The binder, an antibody Fv, covers a patch of the DUF4911 domain-containing protein from Desulfobulbales where a β-strand lies beside a helical surface. The patch offers exposed backbone, hydrophobic side chains and a few charged residues. All structures here are computed, as is every judgment of whether a change strengthens or weakens binding; nothing is measured.

Target: MSVSQFNMTTTIGNFKTLYLRIGPEKYHFLKFILEGYDNLAVLSSIESKKGLVVLRYAGESEKDIFSLLSSIAGSLLTLNRL

Starting design: VH: QVQLQESGPGLVKPSETLSLTCTVSGGSINSEFYLWGWIRQPPGKGLEWIGSIDYSGDTNYNPSLKSRVTISVDTSKNQFSLKMNSMTAADTAVYYCAREDGITFDLETGEFHNPVDYWGQGTLVTVSS VL: QSALTQPPSVSGAPGQRVAISCTGSSANIGGGFAVHWYQQLPRTAPKLLIYGNSKRPSGVPDRFSGSQSGTSASLVITGLQPEDEADYFCQSFDYSNYALVFGTGTKVTVL

In silico complex, binder last:
Amino acid sequence: MSVSQFNMTTTIGNFKTLYLRIGPEKYHFLKFILEGYDNLAVLSSIESKKGLVVLRYAGESEKDIFSLLSSIAGSLLTLNRL
Amino acid sequence: QVQLQESGPGLVKPSETLSLTCTVSGGSINSEFYLWGWIRQPPGKGLEWIGSIDYSGDTNYNPSLKSRVTISVDTSKNQFSLKMNSMTAADTAVYYCAREDGITFDLETGEFHNPVDYWGQGTLVTVSS
Amino acid sequence: QSALTQPPSVSGAPGQRVAISCTGSSANIGGGFAVHWYQQLPRTAPKLLIYGNSKRPSGVPDRFSGSQSGTSASLVITGLQPEDEADYFCQSFDYSNYALVFGTGTKVTVL
């Protein structure tokens, strides 16, 4: 499943966008976690704003997206300490 | 620097429709990151968010006003607009157009951010017979 | 209409410290939706004063500071100046209503 095809399929009339501030070194970790939740969201980067990444998802998944991100924030901080 | 300017009638009769336009200058309304919003303030009272629209036309409205509010965007004119039906005396207020940040999550702090970073001057709309 | 709760007024003499509380719920401040603060000088539009709970935009003096804990936030003005006399509003996002929510507003009077 390509990111572009999934994005077009899931966003007709109900697509939502959340912007993420993350360190660039943590991008791959976030991408790996999101890939474990198949069809939940599409992650891409924006060159116009430093440190911003775009997360696009079906509106029906927003509560799950927000909950996942909130739980990950603690895990990412723990990894930084190592 | 981005500037926002409201335009439209200052007097509306009860039961009629308010129609306001916001003209954006010093920047483009066609931006993924920003949302374009309407906020009102009754004289001597607080601020009430009405709703917002993104560059693609997706809208969110205050649930208490949703049934009578329509926000639209015209990217070719660099403008967005408010229509509010069935106006009453309680709708007398200063109406502001505004630029809002898109909802942003900071993974370092675990917080969601969505400030309003620019406001128009505001336009007083009086609802009177 | 839901609003974040603020005291109607606070006052202080020049040079003193004043604090403005902003109280919400688990659907907004308590859910991780940061508080932003606006200063509204008489007969003017609001201007962003603090964002992300505690961050100052360029040009805002460091005597303005913000904090958040639980379902509440606070704006503190130290070294109060006559030009700080204004209305102050907090703002968050309420996920249950999917809407921006403003506080009831606080008038700061400089004695």
């Amino acid at each position: 499943m390509s990111v572009s095809q999934f994005n077009m399929t899931t966003t007709i009339g109900n697509f939502k966008t959340l912007y993420l501030r993350i360190g660039p070194e943590k991008y791959h970790f976030l991408k790996f976690i999101l890939e474990g939740y198949d069809n939940l969201a599409v992650l891409s980067s924006i060159e116009s704003k430093k440190g911003l990444v775009v997360l696009r998802y079906a509106g029906e998944s927003e509560k799950d997206i927000f909950s996942l991100l909130s739980s990950i924030a603690g895990s990412l901080l723990t990894l930084n300490r190592l | 620097q981005v500037q926002l300017q409201e335009s439209g009638p200052g007097l509306v009769k009860p039961s009629e429709t308010l129609s306001l336009t916001c003209t954006v200058s010093g920047g483009s309304i066609n931006s993924e990151f920003y949302l374009w919003g309407w906020i009102r303030q009754p004289p001597g009272k607080g601020l009430e968010w009405i709703g917002s629209i993104d560059y693609s036309g997706d809208t969110n409205y205050n649930p208490s006003l949703k049934s009578r509010v329509t926000i639209s965007v015209d990217t070719s004119k660099n403008q967005f607009s408010l229509k509010m039906n069935s106006m009453t005396a309680a709708d007398t207020a200063v109406y502001y157009c505004a630029r809002e940040d898109g909802i942003t999550f900071d993974l370092e702090t675990g917080e969601f951010h969505n400030p309003v970073d620019y406001w128009g001057q505001g336009t007083l709309v009086t609802v009177s017979s | 209409q839901s609003a974040l709760t603020q005291p109607p007024s606070v006052s202080g003499a020049p040079g003193q410290r004043v604090a403005i509380s902003c109280t919400g719920s688990s659907a907004n401040i308590g859910g991780g939706f940061a508080v932003h603060w606006y200063q509204q000088l008489p007969r003017t539009a609001p201007k962003l004063l603090i964002y992300g709970n505690s961050k100052r935009p360029s040009g805002v003096p460091d005597r303005f500071s913000g904090s958040q804990s639980g379902t509440s936030a606070s704006l503190v003005i130290t070294g109060l100046q006559p030009e700080d006399e204004a209305d102050y509003f907090c703002q968050s996002f309420d996920y249950s209503n999917y809407a921006l929510v403003f506080g009831t507003g606080t008038k700061v009077t400089v004695l």

Numbering runs sequentially along each chain, without an antibody numbering scheme. Binder residues are labelled heavy-chain or light-chain, and the residues they contact are the target's. Each mutant is made from and compared with the baseline, the best design so far.

## Mutant 1

The heavy-chain replacements are Tyr34Leu, Phe105Tyr and Phe112His. Tyr34 has no stable contact. Phe105 lies against target Leu18, Leu20, Leu69 and Ala73 and pairs its backbone with Tyr19 and Arg21, while Phe112 touches Leu18 and Phe66.

Predicted binding trails the baseline by a wide margin. The mutant has no reliable pose. Added polarity may suit this hydrophobic surface poorly, though no single replacement can be blamed.

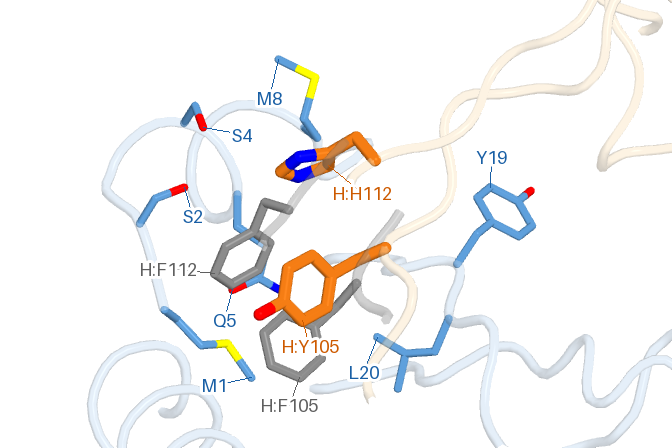
Heavy-chain Phe105Tyr and Phe112His are shown with target residues including Tyr19 and Leu20, with old side chains gray, new ones orange and target residues blue. Throughout, dashed lines are the polar contacts of just the one model drawn; the discussion ignores those that don't recur across predictions.

## Mutant 2

Light-chain Tyr95Phe removes a hydroxyl. The tyrosine rests against target Glu62, Lys63 and Phe66, and hydrogen-bonds to Glu62 and the Lys63 backbone.

The replacement sends predicted binding down from the baseline. Its placement is uncertain, but losing the hydrogen bonds while keeping the bulky ring may be the cost.

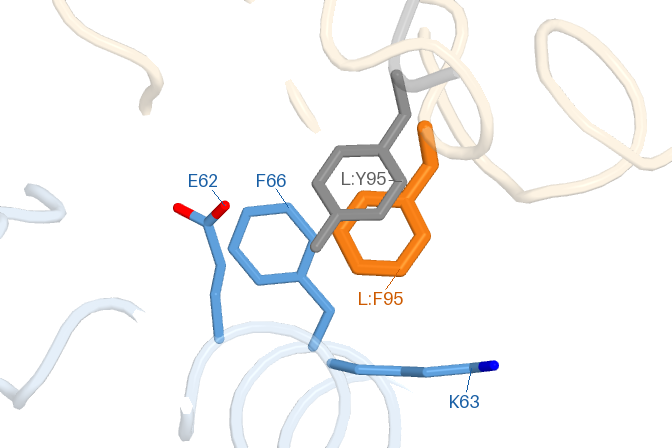
Light-chain Tyr95Phe is shown with target Glu62, Lys63 and Phe66.

## Mutant 3

Light-chain Tyr98Phe makes the same change nearby. Tyr98 hydrogen-bonds to target Lys16 and Glu62 and also leans on Glu62.

Relative to the baseline, the modelled mutant strongly disfavors complex formation. No dependable pose emerges. Since only the hydroxyl is removed, its bonds to these charged residues probably matter.

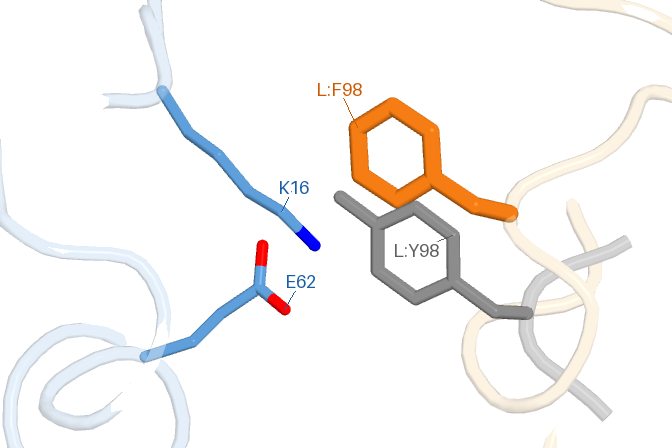
Light-chain Tyr98Phe is shown with target Lys16 and Glu62.

## Mutant 4

This mutant combines heavy-chain Gly102Phe, Ile103Val and Phe105Tyr. Gly102 makes no lasting contact, Ile103 touches target Leu18 and pairs with the Tyr19 backbone, and Phe105 sits among the leucines.

The computed outcome is sharply negative for binding, and the pose is unresolved. A buried hydroxyl or a loop distorted by losing its glycine could each be responsible.

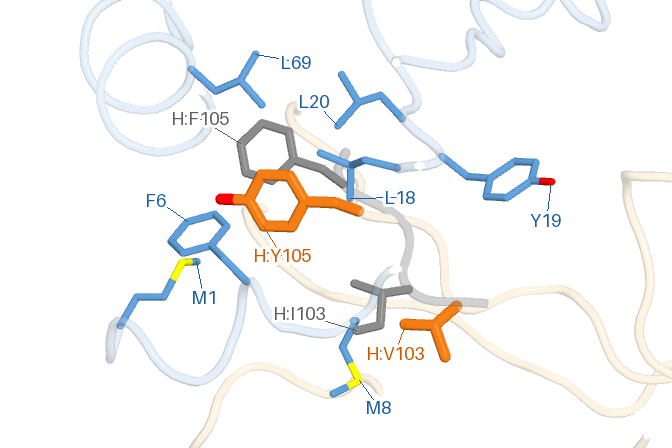
Heavy-chain Phe105Tyr and Ile103Val are shown with target residues including Leu18, Tyr19, Leu20 and Leu69.

## Mutant 5

Heavy-chain Gly102Leu and Phe105Val accompany light-chain Tyr98His. The glycine has no regular partner, the phenylalanine covers target Leu18, Leu20 and Leu69, and the tyrosine links Lys16 and Glu62.

Binding is expected to fall far below the baseline. With no trustworthy pose, one can only suggest that valine underfills the hydrophobic site or that histidine falls short of the charged pair.

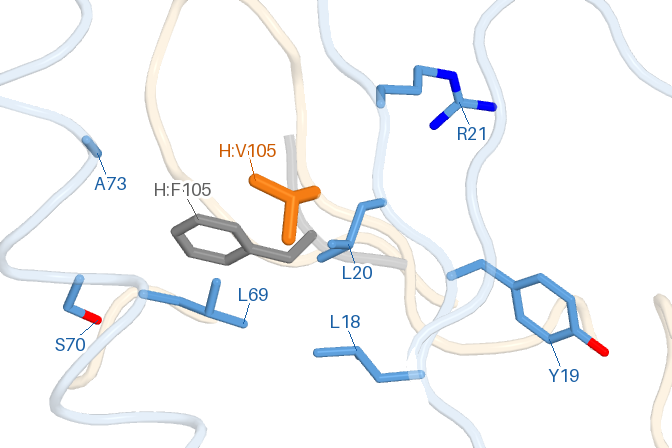
Heavy-chain Phe105Val, laid onto the earlier design's pose, is shown with target residues including Leu18, Leu20, Leu69 and Ala73.

## Mutant 6

Light-chain Tyr98Asn puts a small amide in place of the ring that bonds to target Lys16 and Glu62.

Predicted binding lags far behind the baseline, and the complex is poorly defined. Taken with Tyr98Phe, this suggests that the site needs both the ring's reach and a polar tip.

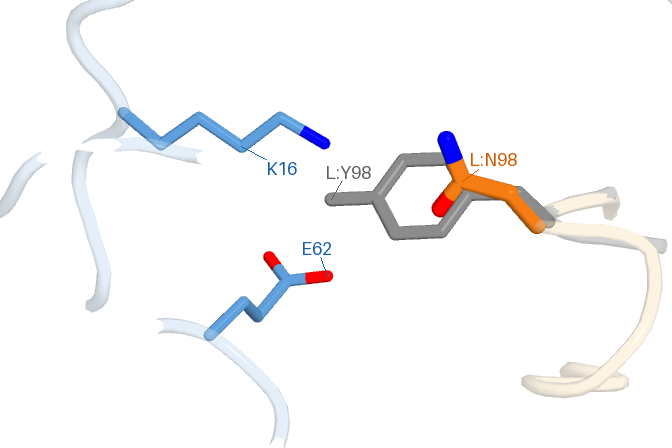
Light-chain Tyr98Asn, laid onto the earlier design's pose, is shown with target Lys16 and Glu62.

## Mutant 7

Heavy-chain Phe33Gln and Gly102Ser join light-chain Tyr98Phe. Phe33 lies against target Tyr19, Gly102 has no stable contact, and Tyr98 engages Lys16 and Glu62.

Together they drive predicted binding steeply down, with no credible pose. Tyr98Phe is costly alone, so this says little about the other replacements.

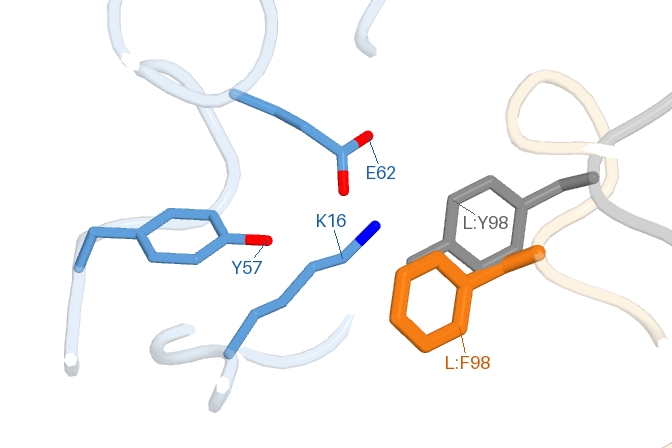
Light-chain Tyr98Phe is shown with target Lys16, Tyr57 and Glu62.

## Mutant 8

Heavy-chain Phe33Leu, Gly110Pro and Phe112Tyr come with light-chain Tyr98Arg. In the baseline, Phe33 meets target Tyr19, Gly110 grazes Ala73, Phe112 covers Leu18 and Phe66, and Tyr98 bonds to Lys16 and Glu62.

In the model, this set heavily disfavors the complex and leaves its geometry uncertain. Arginine might be repelled by Lys16, or proline might strain the loop; the effects cannot be separated.

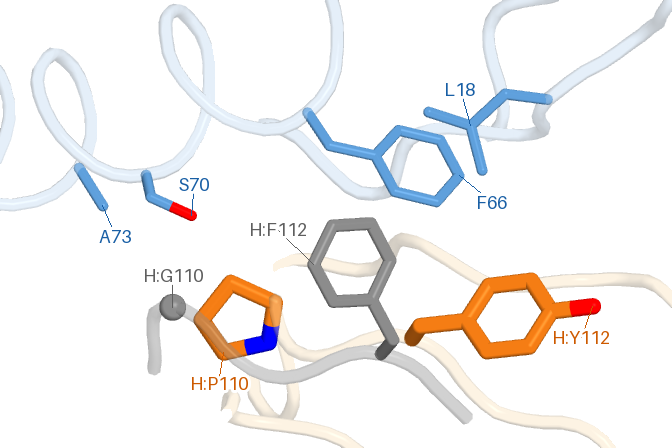
Heavy-chain Phe112Tyr and Gly110Pro, laid onto the earlier design's pose, are shown with target Leu18, Phe66, Ser70 and Ala73.

## Mutant 9

The heavy chain takes Phe33Tyr, Phe105Ile and Phe112Tyr. The original rings contact, respectively, target Tyr19, the cluster around Leu20 and Leu69, and Leu18 with Phe66.

The computed effect on binding is strongly negative, again without a reliable pose. Isoleucine keeps position 105 hydrophobic, so shape may matter there too, although the added hydroxyls cloud that reading.

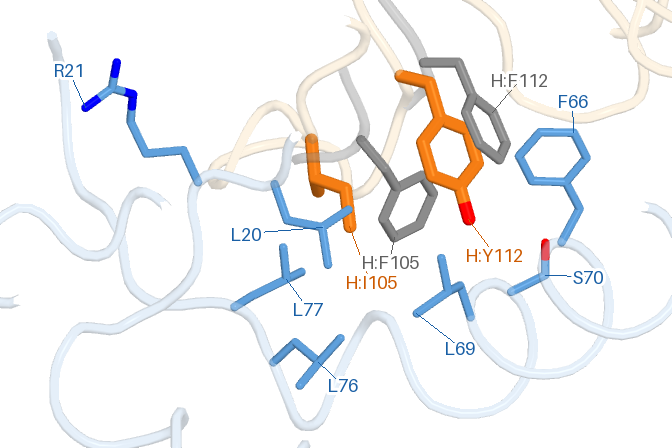
Heavy-chain Phe105Ile and Phe112Tyr are shown with target residues including Leu20, Phe66 and Leu69.

## Mutant 10

Heavy-chain Leu107Asp changes a residue that nestles against target Ile22 and Leu76 and pairs with the Arg21 backbone.

Binding is expected to decrease from the baseline. The pose is doubtful, but a carboxylate would plausibly pay to shed water beside these nonpolar side chains.

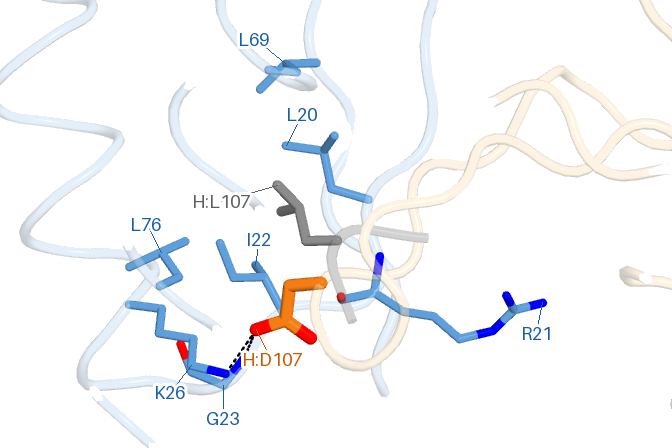
Heavy-chain Leu107Asp is shown with target residues including Arg21, Ile22 and Leu76.

## Mutant 11

Heavy-chain Ile103Lys replaces the residue that touches target Leu18 and hydrogen-bonds to Tyr19 through the backbone.

Predicted binding surpasses the baseline, and this mutant becomes the new one. Lysine keeps both interactions, presumably laying its hydrocarbon stem on Leu18 with its charge in water. Heavy-chain Leu107 gains contact with Ile72 and light-chain Tyr98 now packs against Lys16, while light-chain Tyr95 loses its bond to Lys63. The gain may come from this resettling, since the local contacts do not explain it.

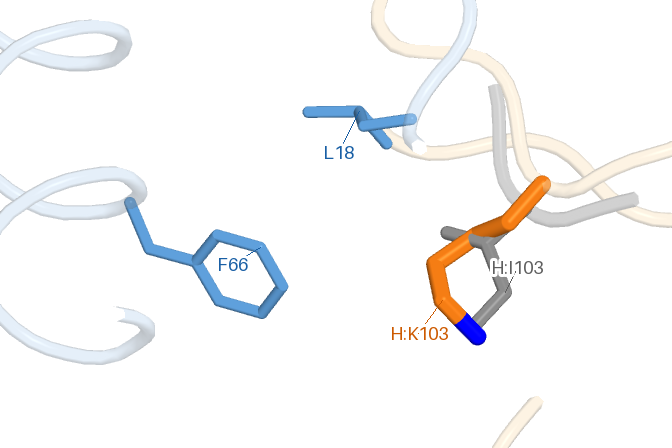
Heavy-chain Ile103Lys is shown with target Leu18 and Phe66.

## Mutant 12

Heavy-chain Asp58Lys reverses the charge of a residue that only brushes target Phe15.

Predicted binding goes down, so the baseline stands. The lysine hydrogen-bonds to the Phe15 backbone, but heavy-chain Asp106 loses contact with Arg21 and heavy-chain Glu108 loses a salt bridge to Lys26. In this background, those distant losses may outweigh the new bond.

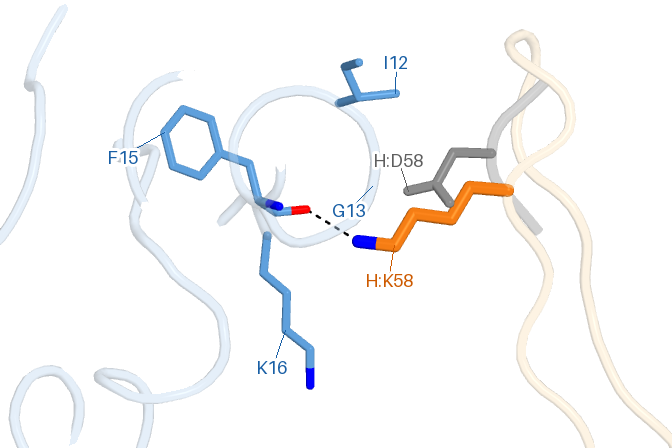
Heavy-chain Asp58Lys is shown with target Ile12, Gly13, Phe15 and Lys16.

## Mutant 13

The heavy-chain reversion Lys103Ile is combined with Thr109Ser, Phe112Ser and His113Ser. Lys103 contacts target Leu18 and Tyr19, Thr109 skims Leu77, Phe112 covers Leu18 and Phe66, and His113 has no consistent partner.

Relative to the baseline, the set is predicted to disfavor binding severely, and no firm pose results. Besides undoing the earlier gain, it removes the ring at 112, a plausible but unisolated cause.

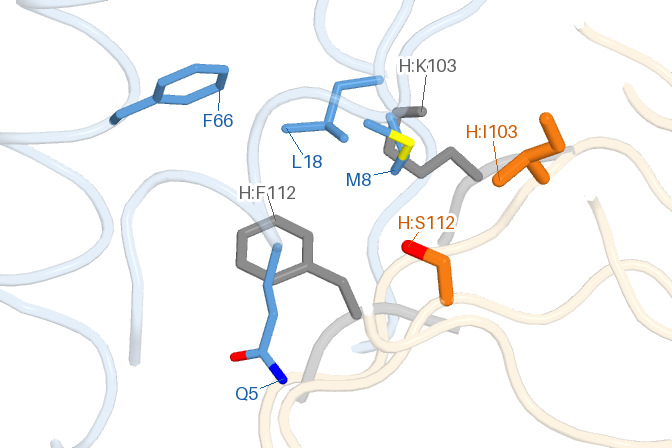
Heavy-chain Lys103Ile and Phe112Ser are shown with target residues including Leu18 and Phe66.

## Mutant 14

Heavy-chain Thr104Ile alters a residue resting on target Tyr19, between the backbone-paired positions 103 and 105.

The computed outcome is markedly negative for binding. The pose is unreliable and the old contact offers little explanation. Extra bulk or loss of the hydroxyl may disturb the strand pairing.

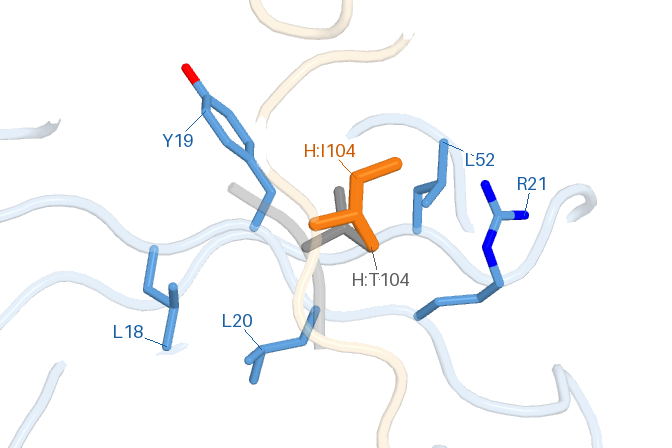
Heavy-chain Thr104Ile is shown with target residues including Tyr19, Arg21 and Leu52.

## Mutant 15

Heavy-chain Asn30Thr and Asp101Ile, at positions without stable target contact, accompany light-chain Tyr95Leu. Tyr95 bonds to target Glu62 and lies against Glu62, Lys63 and Phe66.

Binding is expected to increase, and all three replacements enter the baseline. Leu95 touches only Phe66, while Thr30 and Ile101 stay clear of the target. On the heavy chain, Asp58 gains a salt bridge to Arg56 and Leu107 reaches Leu77. Heavy-chain Glu32 loses its bond to Tyr19, and Phe105 lets go of Arg21 and Ala73.

The hydroxyl at light-chain 95 is evidently dispensable here. Leucine may fit where phenylalanine does not, or the heavy-chain replacements may compensate.

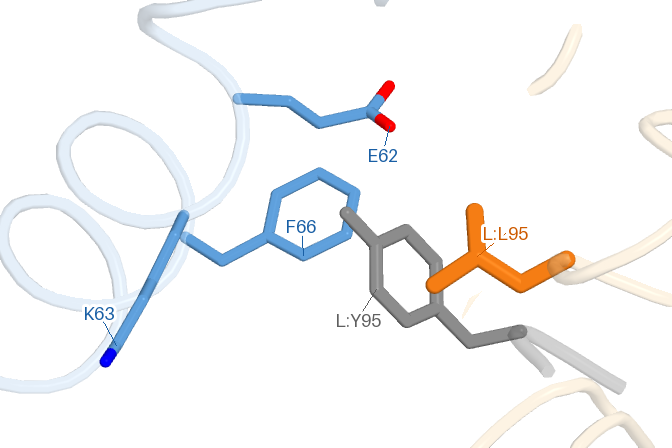
Light-chain Tyr95Leu is shown with target Glu62, Lys63 and Phe66.

## Mutant 16

Heavy-chain His113Tyr enlarges a residue with no persistent target contact.

Predicted binding trails the baseline, which is kept. Tyr113 hydrogen-bonds to target Arg21. Heavy-chain Lys103 reaches Phe66 and Phe105 regains Arg21 and Ala73, but Leu107 leaves Ala73 and Leu77. That lost packing may cost more than the additions return.

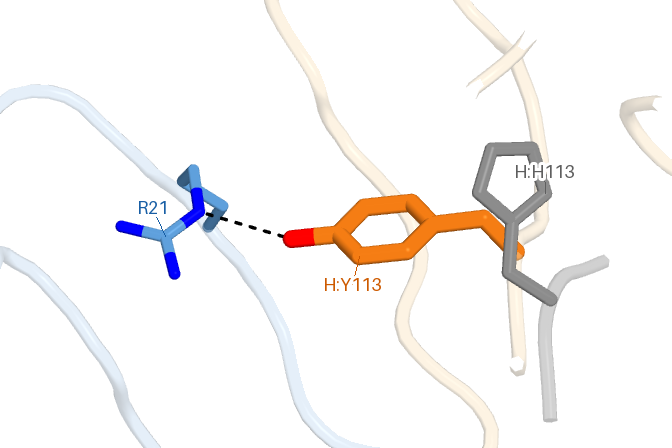
Heavy-chain His113Tyr is shown with target Arg21.

## Mutant 17

Heavy-chain Phe33Tyr and Asp58Lys are combined with light-chain Pro57Ala and Asn97Leu. Phe33 lies against target Tyr19 and Leu52, Asp58 forms a salt bridge with Arg56, and neither light-chain residue has a stable contact.

Predicted binding goes up, and all four replacements are carried forward. Tyr33 keeps the same partners, and the light-chain positions still make no steady contact. Lys58 trades the salt bridge for packing against Phe15 and a bond to its backbone. Since Asp58Lys is unfavorable alone in an earlier baseline, either its value depends on context or the other replacements supply the gain.

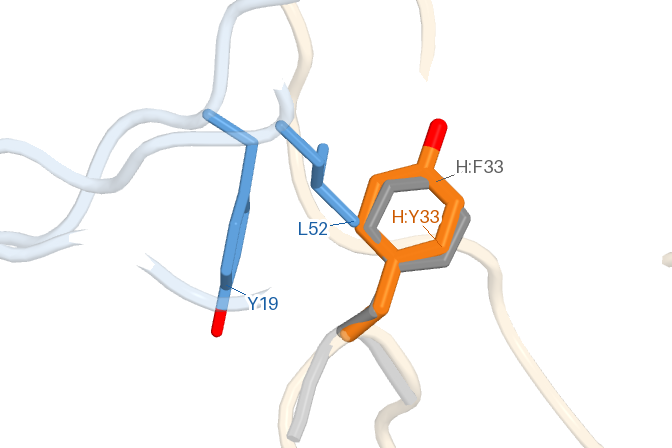
Heavy-chain Phe33Tyr is shown with target Tyr19 and Leu52.

## The resulting design

Mutant 17 is the best overall, predicted to bind far better than the start, with moderate confidence in its interface. It carries heavy-chain Asn30Thr, Phe33Tyr, Asp58Lys, Asp101Ile and Ile103Lys, and light-chain Pro57Ala, Tyr95Leu and Asn97Leu.

Final design: VH: QVQLQESGPGLVKPSETLSLTCTVSGGSITSEYYLWGWIRQPPGKGLEWIGSIDYSGKTNYNPSLKSRVTISVDTSKNQFSLKMNSMTAADTAVYYCAREIGKTFDLETGEFHNPVDYWGQGTLVTVSS VL: QSALTQPPSVSGAPGQRVAISCTGSSANIGGGFAVHWYQQLPRTAPKLLIYGNSKRASGVPDRFSGSQSGTSASLVITGLQPEDEADYFCQSFDLSLYALVFGTGTKVTVL

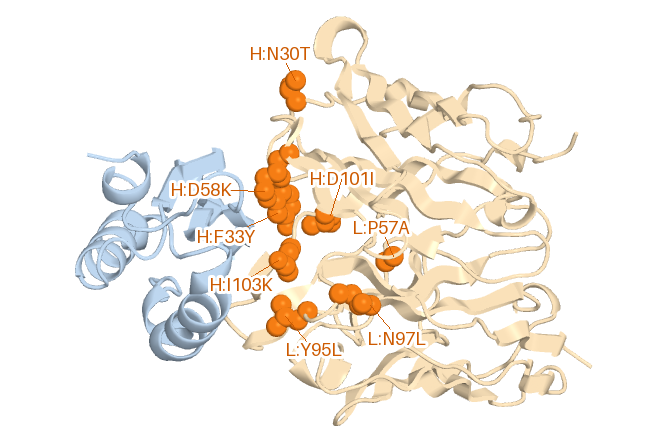
The whole final complex is shown with the target pale blue, the binder pale orange and side chains that differ from the start as orange spheres.

## What the target wants

The predictions favor a heavy-chain CDR3 that pairs its backbone with target Tyr19, with lysine at 103 and threonine at 104. They favor phenylalanine at heavy-chain 105 over Leu18, Leu20 and Leu69, and at 112 over Leu18 and Phe66, though both are varied only in combinations. Heavy-chain 107 suits a nonpolar side chain against Ile22, Ala73, Leu76 and Leu77.

Around that core, light-chain 98 calls for tyrosine, whose ring and hydroxyl together reach Lys16 and Glu62. Leucine at light-chain 95 against Phe66, an aromatic ring at heavy-chain 33 against Tyr19, and lysine at heavy-chain 58 beside Phe15 are all accommodated, without individual credit.

The predictions argue against aspartate at heavy-chain 107, isoleucine at heavy-chain 104, phenylalanine at light-chain 95 and any tested substitute for light-chain Tyr98. They also discourage adding a peripheral hydrogen bond at the expense of contacts the heavy-chain CDR3 already makes.